The target is the immunity protein Imm1 from Amycolatopsis.

Target sequence: MQLSVDTWDGVHVSFVEIGEPTLEQVLEAVDQLDSKIHTEVSVRRDEPFEYLTIAGGPEYFLVSGEGRDGSFPQLTTPDAGEGKVTLVVGGQSSEFNLTDVVRRDRIPGAVQQLFDGLTEDLPAPWVVE

Starting minibinder: HVPNLKALAKEKPTKEEAIKVIEEAAKEFGLNASVEVYRGPKFLSAIVSFDEKVSEEQVKALEEKLGVQFAYVDTDDEEKSTLYATIPLR

This is the structural model for those sequences.
Amino acid sequence: MQLSVDTWDGVHVSFVEIGEPTLEQVLEAVDQLDSKIHTEVSVRRDEPFEYLTIAGGPEYFLVSGEGRDGSFPQLTTPDAGEGKVTLVVGGQSSEFNLTDVVRRDRIPGAVQQLFDGLTEDLPAPWVVE
Amino acid sequence: HVPNLKALAKEKPTKEEAIKVIEEAAKEFGLNASVEVYRGPKFLSAIVSFDEKVSEEQVKALEEKLGVQFAYVDTDDEEKSTLYATIPLR
């Protein structure tokens, strides 16, 4: 499994990669996300291929990826009400409905779900395409 | 006959479709690109690696052709360019 974290300097980006990351290493990387200098943490498995991205920050995060069956899971907050937030994802500024994103407290469970495997039968509040 | 990448993003493309569009655009400018694509439900990201250094003018031509803005990826190999873009899917 590989952890990747972006670092932005204007139109330049670099990626730091850590092999075989622990949950704690992933969460330390997530705590750097500020929608500015660090905008995306990704964790991927090659066999079977699956990955999760945690993007944006510092308060709200887009948690989404690709499961081992080729589905596209996203963690949501269905009861967040109306409203929108702007996040930077992979260096790209975008607006999201609050229902499309999550707060920090949901992220440890999402990372553990990736470690256990992203399957097509993920429960709510995952939404799978 | 191949749509630009921004237009393709509206159709929620496969990774392979996005790779092909990027490779074909690079070939139009005489460039050999190795492309990695990561897709989720809301975004597609592409890492585009070349076997040579690519000029700012060539990057701007690719951006116009593909309808995207590239970032320059800092790597250990200063003699080969690597570009990065993230594109929202709608």
């Amino acid at each position: 499994m590989q952890l990747s974290v972006d670092t932005w300097d204007g139109v330049h980006v670099s990626f730091v990669e850590i092999g075989e990351p622990t949950l704690e290493q992933v969460l330390e990387a997530v705590d750097q996300l500020d929608s500015k200098i660090h905008t995306e943490v990704s964790v991927r498995r090659d066999e079977p291929f699956e990955y999760l991205t945690i993007a944006g920050g510092p308060e709200y995060f887009l948690v989404s990826g690709e499961g081992r069956d080729g589905s596209f899971p996203q963690l949501t907050t269905p009861d967040a009400g109306e409203g929108k937030v702007t996040l930077v994802v992979g260096g790209q500024s975008s607006e999201f409905n609050l229902t499309d994103v999550v707060r920090r407290d949901r992220i440890p469970g999402a990372v553990q779900q990736l470690f256990d495997g992203l399957t097509e039968d993920l429960p709510a509040p995952w939404v799978v395409e | 006959h191949v749509p630009n990448l921004k237009a393709l993003a509206k159709e929620k493309p496969t990774k392979e479709e996005a790779i092909k569009v990027i490779e074909e655009a690079a070939k139009e400018f005489g460039l050999n690109a190795s492309v990695e694509v990561y897709r989720g439900p809301k975004f597609l990201s592409a890492i585009v690696s070349f076997d040579e250094k690519v000029s700012e003018e060539q990057v701007k031509a690719l951006e116009e052709k593909l309808g995207v803005q590239f970032a320059y990826v800092d790597t250990d190999d200063e003699e080969k360019s690597t570009l990065y873009a993230t594109i929202p899917l709608r």

Every structure and binding outcome here comes from computer prediction rather than measurement.

Q: Where is the R39F, T86N variant predicted to land relative to the starting design, our baseline?

A: Below it, so the baseline stays, as it does unless a step improves on it. The binder's Phe39 keeps arginine's contacts with the target's Tyr51 and Phe72 but cannot form its salt bridge to Glu129. The binder's Asn86 gains hydrogen bonds around the target's Val89 and Gln92 but stops packing against Gly90. Either change could be responsible.

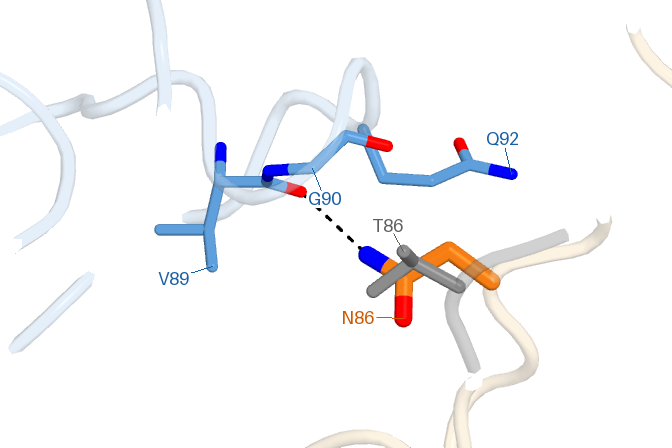
T86N near the target's Val89, Gly90 and Gln92, with the old side chain gray, the new one orange and target residues blue. These views use one predicted model apiece and draw its polar contacts as dashes; the description keeps to bonds found in a majority of the models.

Q: What is the expected binding outcome of R39Y with S45Y?

A: Probably diminished binding. The binder again loses its salt bridge from position 39. Its new Tyr45 reaches the target's Glu40, while its Tyr84 loses a hydrogen bond to that glutamate, so the two tyrosines may compete for room.

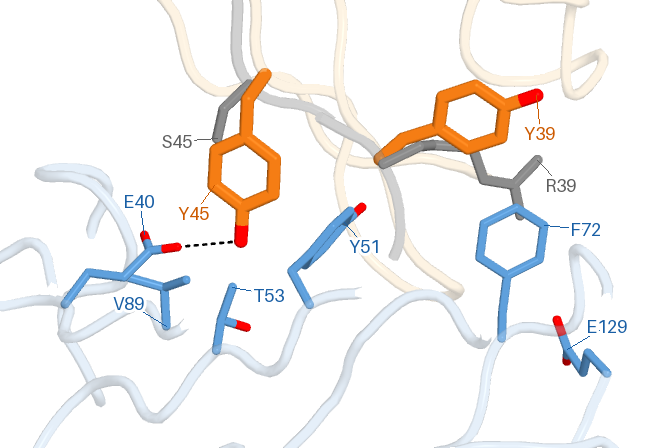
R39Y and S45Y with target residues including Glu40, Tyr51 and Glu129.

Q: True or false: the R39Q, F43M, Y72R variant is predicted to outperform the baseline.

A: False, it is expected to underperform. On the binder, Gln39 loses the target's Phe72 and Glu129, Met43 loses Leu62, and Arg72 loses Val11. Thinner packing at all three sites may explain the drop.

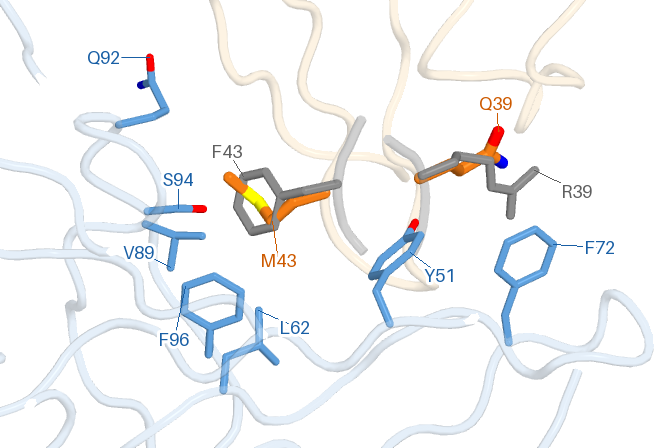
F43M and R39Q near the target's Tyr51, Leu62, Phe72 and Val89.

Q: Before ordering F43W, A71I, Y84N, should I expect better or worse binding than the baseline?

A: Much worse, by prediction. The binder's Tyr84 lies against the target's Trp8, Val13, Phe15 and Gly90, whereas the small, polar Asn84 only grazes Gly90. The binder's bulkier Trp43 reaches the target's Thr53 but leaves Val89, Gln92 and Phe96. Extra packing by the binder's Ile71 does not compensate.

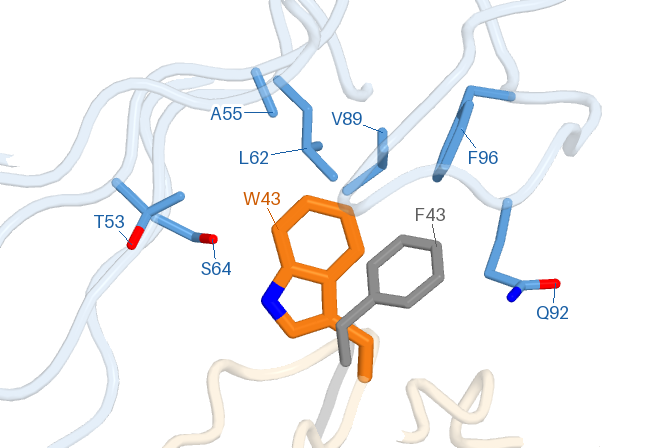
F43W among the target's Thr53, Leu62, Val89 and Phe96.

Q: Where does the prediction place K15R, S45T, Y84A relative to the baseline?

A: Below it. The binder's Arg15 preserves the salt bridge to the target's Glu66, and its Thr45 just brushes Glu40. Its Ala84, however, makes no lasting contact, so leaving the target's hydrophobic patch around Trp8 uncovered is the likeliest cost.

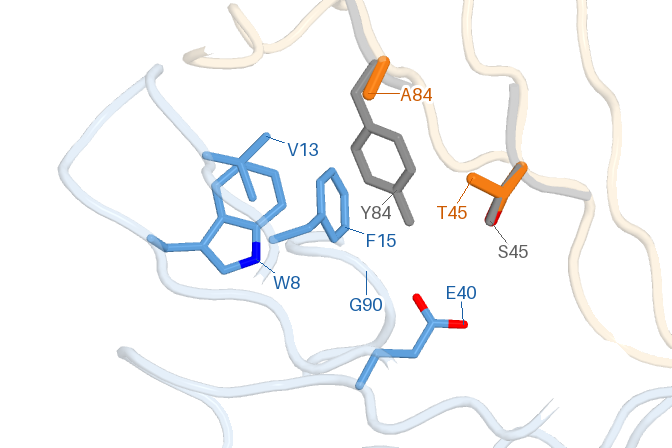
Y84A and S45T near the target's Trp8, Val13, Phe15 and Glu40.

Q: What is G40D with F43L expected to do to binding?

A: Probably weaken it. The binder's Asp40 trades glycine's backbone hydrogen bond to the target's Tyr51 for a bond to Ser64. The binder's smaller Leu43 holds the target's Leu62 and Val89 but misses Gln92 and Phe96. Burying a charge and shrinking a hydrophobic side chain could both hurt.

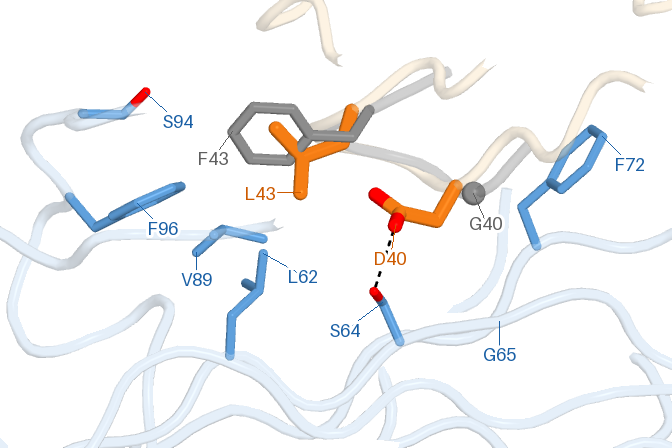
F43L and G40D near the target's Leu62, Ser64 and Val89.

Q: True or false: P41S, K42A, D74R would beat the baseline in predicted binding.

A: False, the two tie and the baseline stays. In the binder's loop, Ser41 exchanges proline's packing for a hydrogen bond to the target's Gln74, and Ala42 gives up the salt bridge to Asp100. The binder's Arg74 loses a bond to the target's His12 but keeps its backbone pairing with Val13. These side chains seem replaceable, though a new bond from the binder's Arg90 to the target's Ser94 may offset some loss.

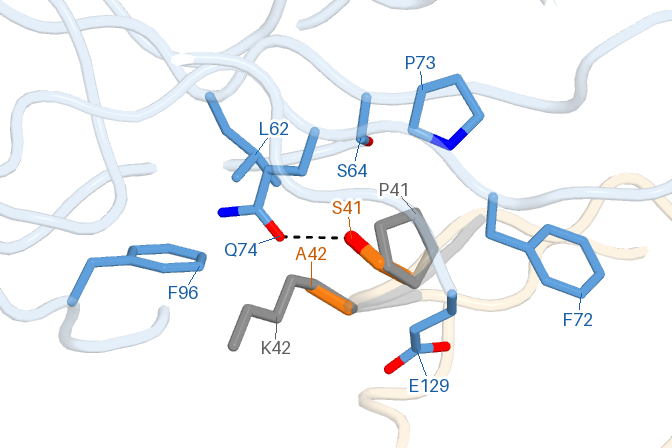
P41S and K42A near the target's Leu62, Phe72 and Gln74.

Q: If I order G40Y, P88F, R90N, is it predicted to bind better or worse than the baseline?

A: Better, and it becomes the baseline. Where the binder had no side chain, Tyr40 now packs against the target's Tyr51, Thr53, Ser64 and Gly65 and hydrogen-bonds to Thr53, though the backbone bond to Tyr51 goes. The binder's Pro88 touched only the target's Gln92, while Phe88 also covers Val89, Ser93, Ser94 and Phe96. The binder's Asn90 makes no stable contact. The rings plausibly help by filling unused surface, but this step cannot divide the credit.

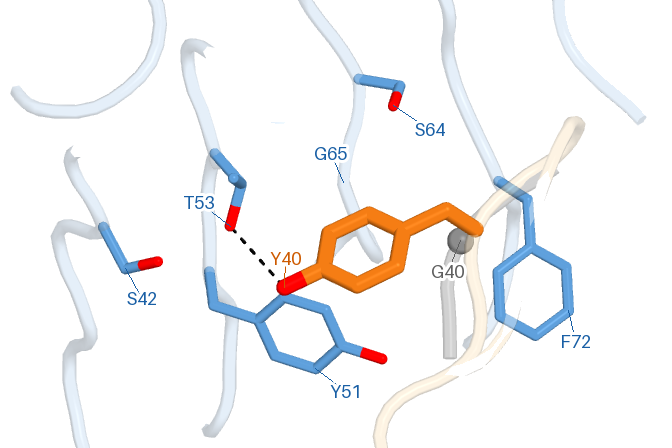
G40Y beside the target's Tyr51, Thr53, Ser64 and Gly65.

Q: Where is K15Q with S45K predicted to land against this new baseline?

A: Below it. On the binder's second helix, Gln15 reduces the salt bridge with the target's Glu66 to a hydrogen bond. The binder's Lys45 gains a salt bridge to the target's Glu40, but apparently one ion pair does not simply substitute for another.

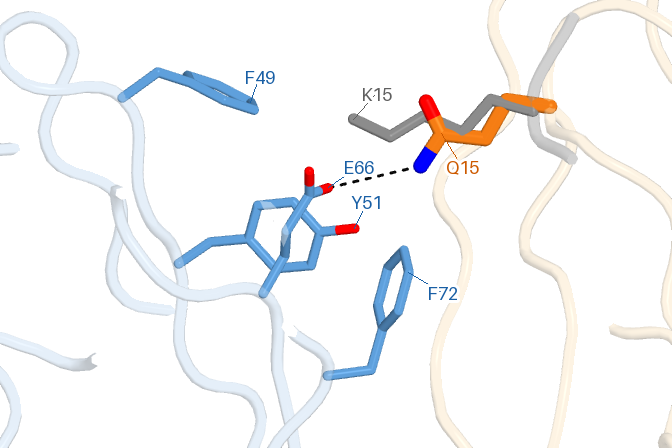
K15Q near the target's Phe49, Tyr51 and Glu66.

Q: What binding outcome is expected from S45H, Q69A, F88E?

A: Probably a loss. The binder's Glu88 replaces broad ring packing with a hydrogen bond to the target's Ser94, likely a poor trade beside the nonpolar Val89 and Phe96. The binder's Ala69 drops a bond to the target's Gln92. Its His45 bonds to the target's Glu40, but its Tyr84 no longer does.

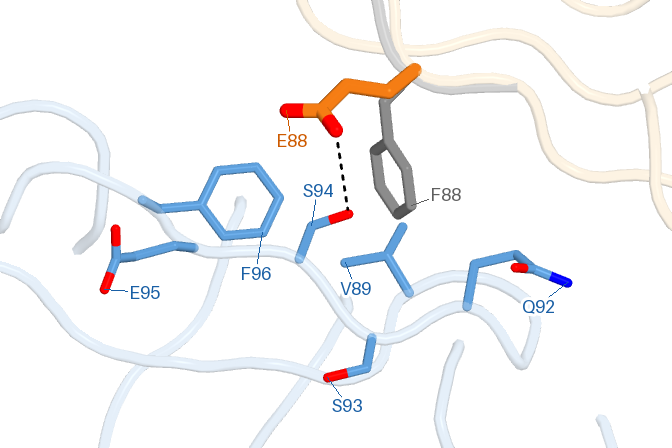
F88E alongside the target's Val89, Gln92, Ser94 and Phe96.

Q: True or false: R39K, P41F, F43M is predicted to outperform the baseline.

A: False, it falls far short. On the binder, Lys39 misses the target's Glu129 despite its charge, Phe41 retains only Gln74, and Met43 loses Leu62. The binder's Tyr40 also loses contacts with the target's Ser64 and Gly65, suggesting that the whole turn sits less snugly.

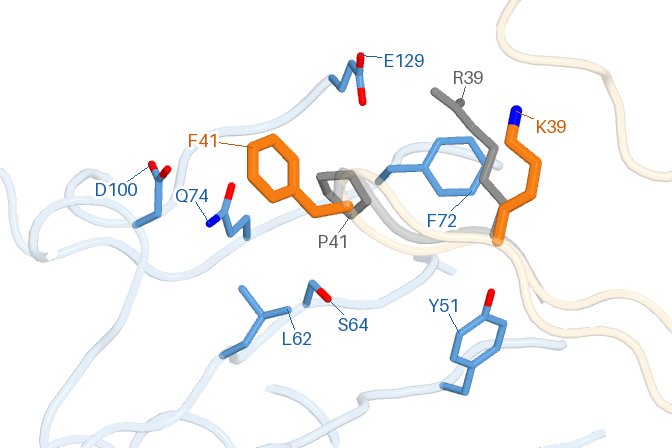
P41F and R39K near the target's Phe72, Gln74 and Glu129.

Q: Would an order of R39Q, S45G, Y72T bring better or worse predicted binding?

A: Neither, it is about the same, so nothing carries forward. The binder's Gln39 loses the Glu129 salt bridge but keeps the target's Tyr51 and Phe72, so that bridge looks dispensable here. The binder's Gly45 gives up only a faint contact. Its Thr72 stops packing on the target's Val11 but still pairs with Val11 and Val13 through the backbone, which needs no aromatic ring.

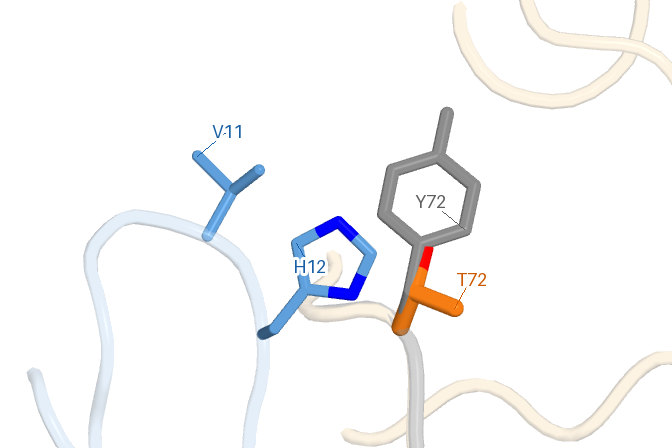
Y72T next to the target's Val11 and His12.

Q: Where do the predictions put R39Y, F43I, Y72M relative to the baseline?

A: Far below it. The binder's Tyr39 and Met72 lose the same contacts as their counterparts in the previous step, and its Ile43 still touches the target's Leu62 and Val89. The binder's Tyr40 and Pro41 lose some packing, but the contacts do not fully explain so large a drop.

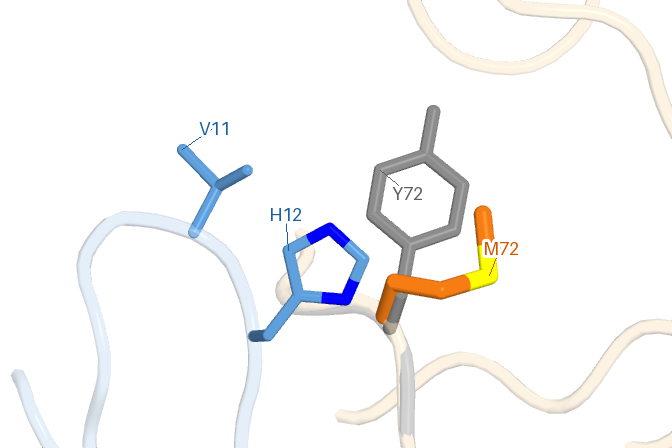
Y72M next to the target's Val11 and His12.

Q: What is the expected binding outcome of V2P with F43Y?

A: Probably improved binding, and both changes join the baseline. The binder's Tyr43 keeps phenylalanine's packing on the target's Leu62 and Val89, and its hydroxyl adds a hydrogen bond to Glu40. That is the likelier source of the gain, although the binder's Pro2, which has no lasting target contact, could act indirectly.

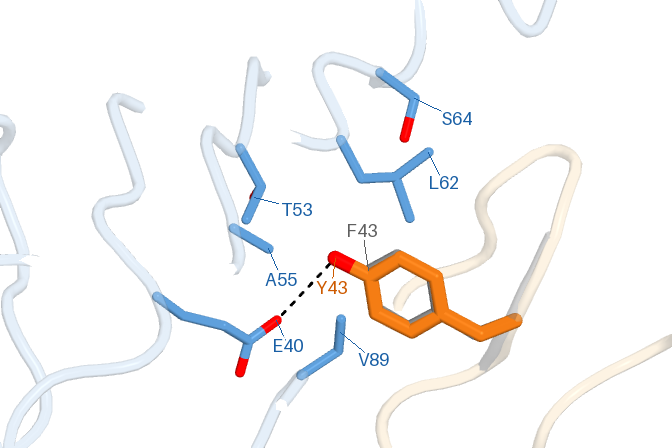
F43Y near the target's Glu40, Leu62 and Val89.

Q: True or false: I47F, Y84F, I87V is expected to outperform the updated baseline.

A: False, they tie and the baseline holds. The binder's Phe84 loses the hydrogen bond to the target's Glu40 but still covers Trp8, Phe15 and Gly90. The binder's Phe47 newly reaches the target's Phe15, while its position 87 stays out of contact.

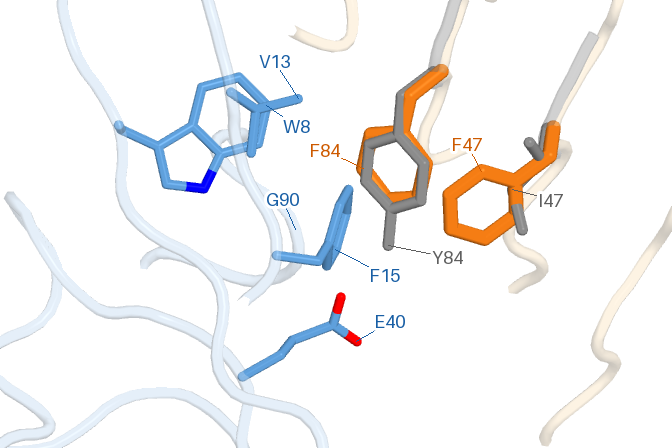
Y84F and I47F near the target's Trp8, Phe15 and Glu40.

Q: If I order just I47F and Y84F, should I expect better or worse binding than the baseline?

A: Neither, the prediction is again level, so I87V makes little difference. The same exchange of a hydrogen bond for packing recurs. Alongside the losses with alanine and asparagine, this suggests the ring at binder position 84 matters more than its hydroxyl.

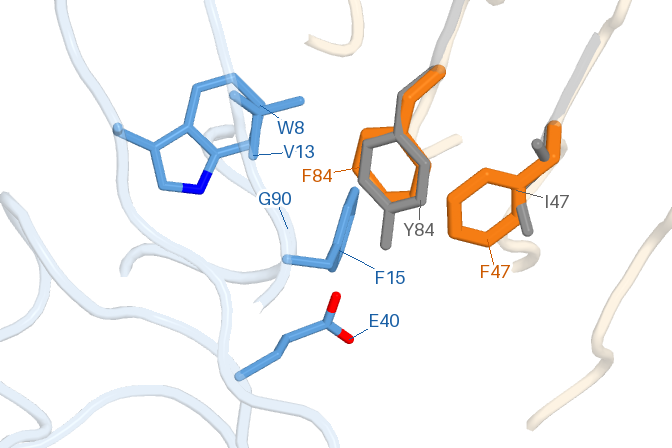
Y84F and I47F with the target's Trp8, Val13, Phe15, Glu40 and Gly90.

Q: Where is I47F with Q69E predicted to land relative to the baseline?

A: On par, and neither change is kept. The binder's Phe47 again touches the target's Phe15, while its Glu69 loses the backbone hydrogen bond to Gln92. Both effects may be small, or they may cancel.

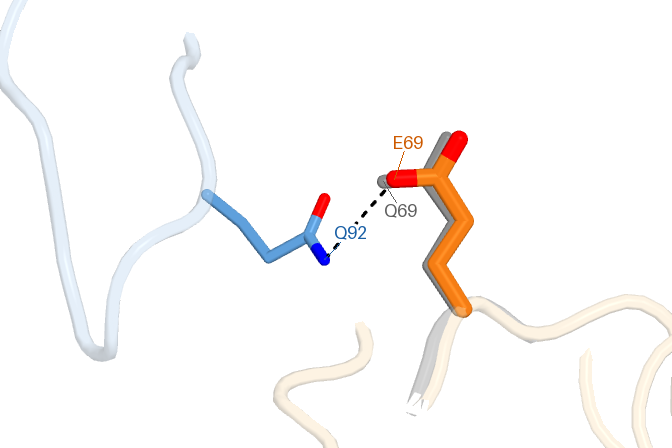
Q69E beside the target's Gln92.

Q: What should we expect for binding from Y40F, A71V, T86L?

A: Probably a decline. The binder's Phe40 keeps its packing but cannot hydrogen-bond to the target's Thr53. Its Leu86 likewise loses threonine's bonds to the backbone of the target's Val89 and Gly90. The binder's Val71 adds contact with the target's Val11, but the two missing hydroxyls may count for more.

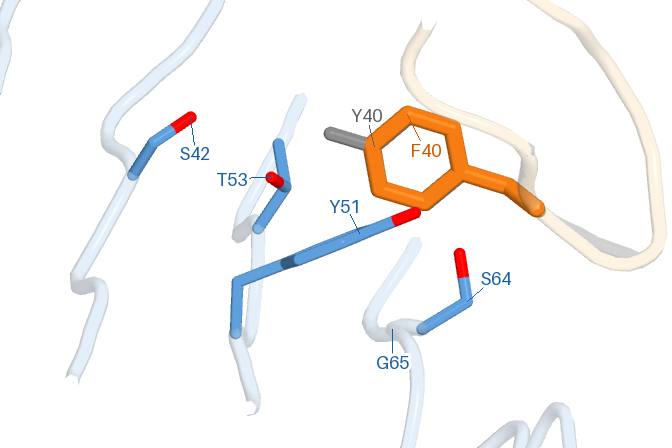
Y40F near the target's Tyr51, Thr53 and Ser64.

Q: True or false: Y40D, Y72M, F88R would surpass the baseline in predicted binding.

A: False, it would underperform. The binder's Asp40 bonds to the target's Ser64 but abandons Tyr51 and Thr53. Its Arg88 bonds to the target's Ser94 and Glu95 but, of the ring's packing, keeps only Phe96. Its Met72 preserves the backbone pairing. Charged side chains seem to be poor replacements for the rings at 40 and 88.

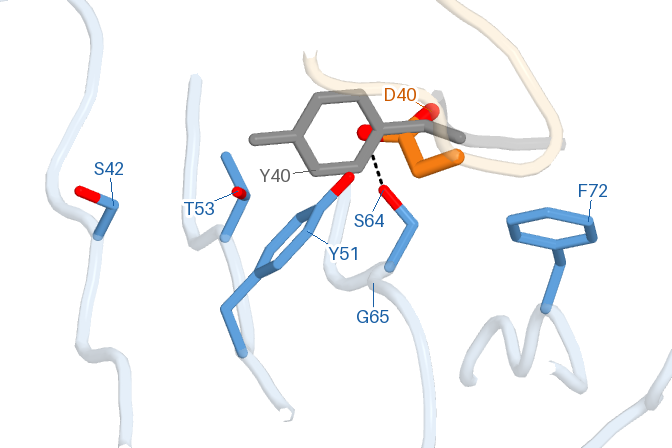
Y40D near the target's Tyr51, Thr53, Ser64 and Gly65.

The best design carries V2P, G40Y, F43Y, P88F and R90N. It is predicted to bind far better than the start, with a confidently modelled interface.

Final sequence: HPPNLKALAKEKPTKEEAIKVIEEAAKEFGLNASVEVYRYPKYLSAIVSFDEKVSEEQVKALEEKLGVQFAYVDTDDEEKSTLYATIFLN

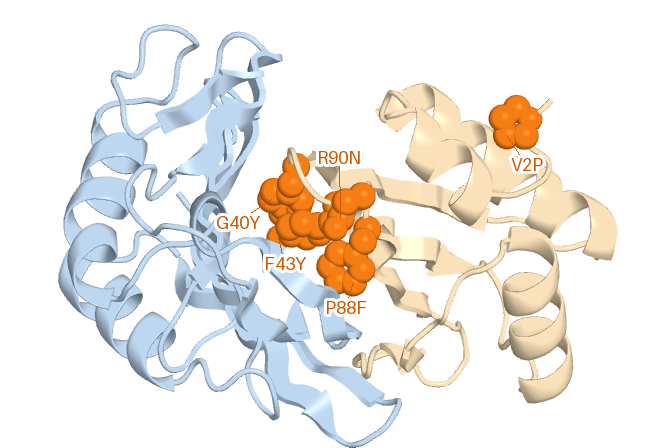
The final complex, with the target pale blue, the binder pale orange and the changed side chains as orange spheres.

The predictions favor a binder that pairs its backbone with the target's Val11 and Val13 and covers the nearby surface with aromatic rings. That means tyrosine at binder position 40 against the target's Tyr51 and Thr53, tyrosine at 43 between Leu62, Val89 and Glu40, tyrosine or phenylalanine at 84 over Trp8 and Phe15, and phenylalanine at 88 from Val89 to Phe96. The binder's Thr86 and Lys15 look worth keeping for their polar bonds, while its positions 42, 47, 72 and 74 appear more tolerant.

Predicted binding falls in variants with charged residues at binder positions 40 or 88, small ones at 84, tryptophan or aliphatic residues at 43, or bulky ones at 39 or 45 other than the original arginine. Because these changes come in groups, each preference remains an inference.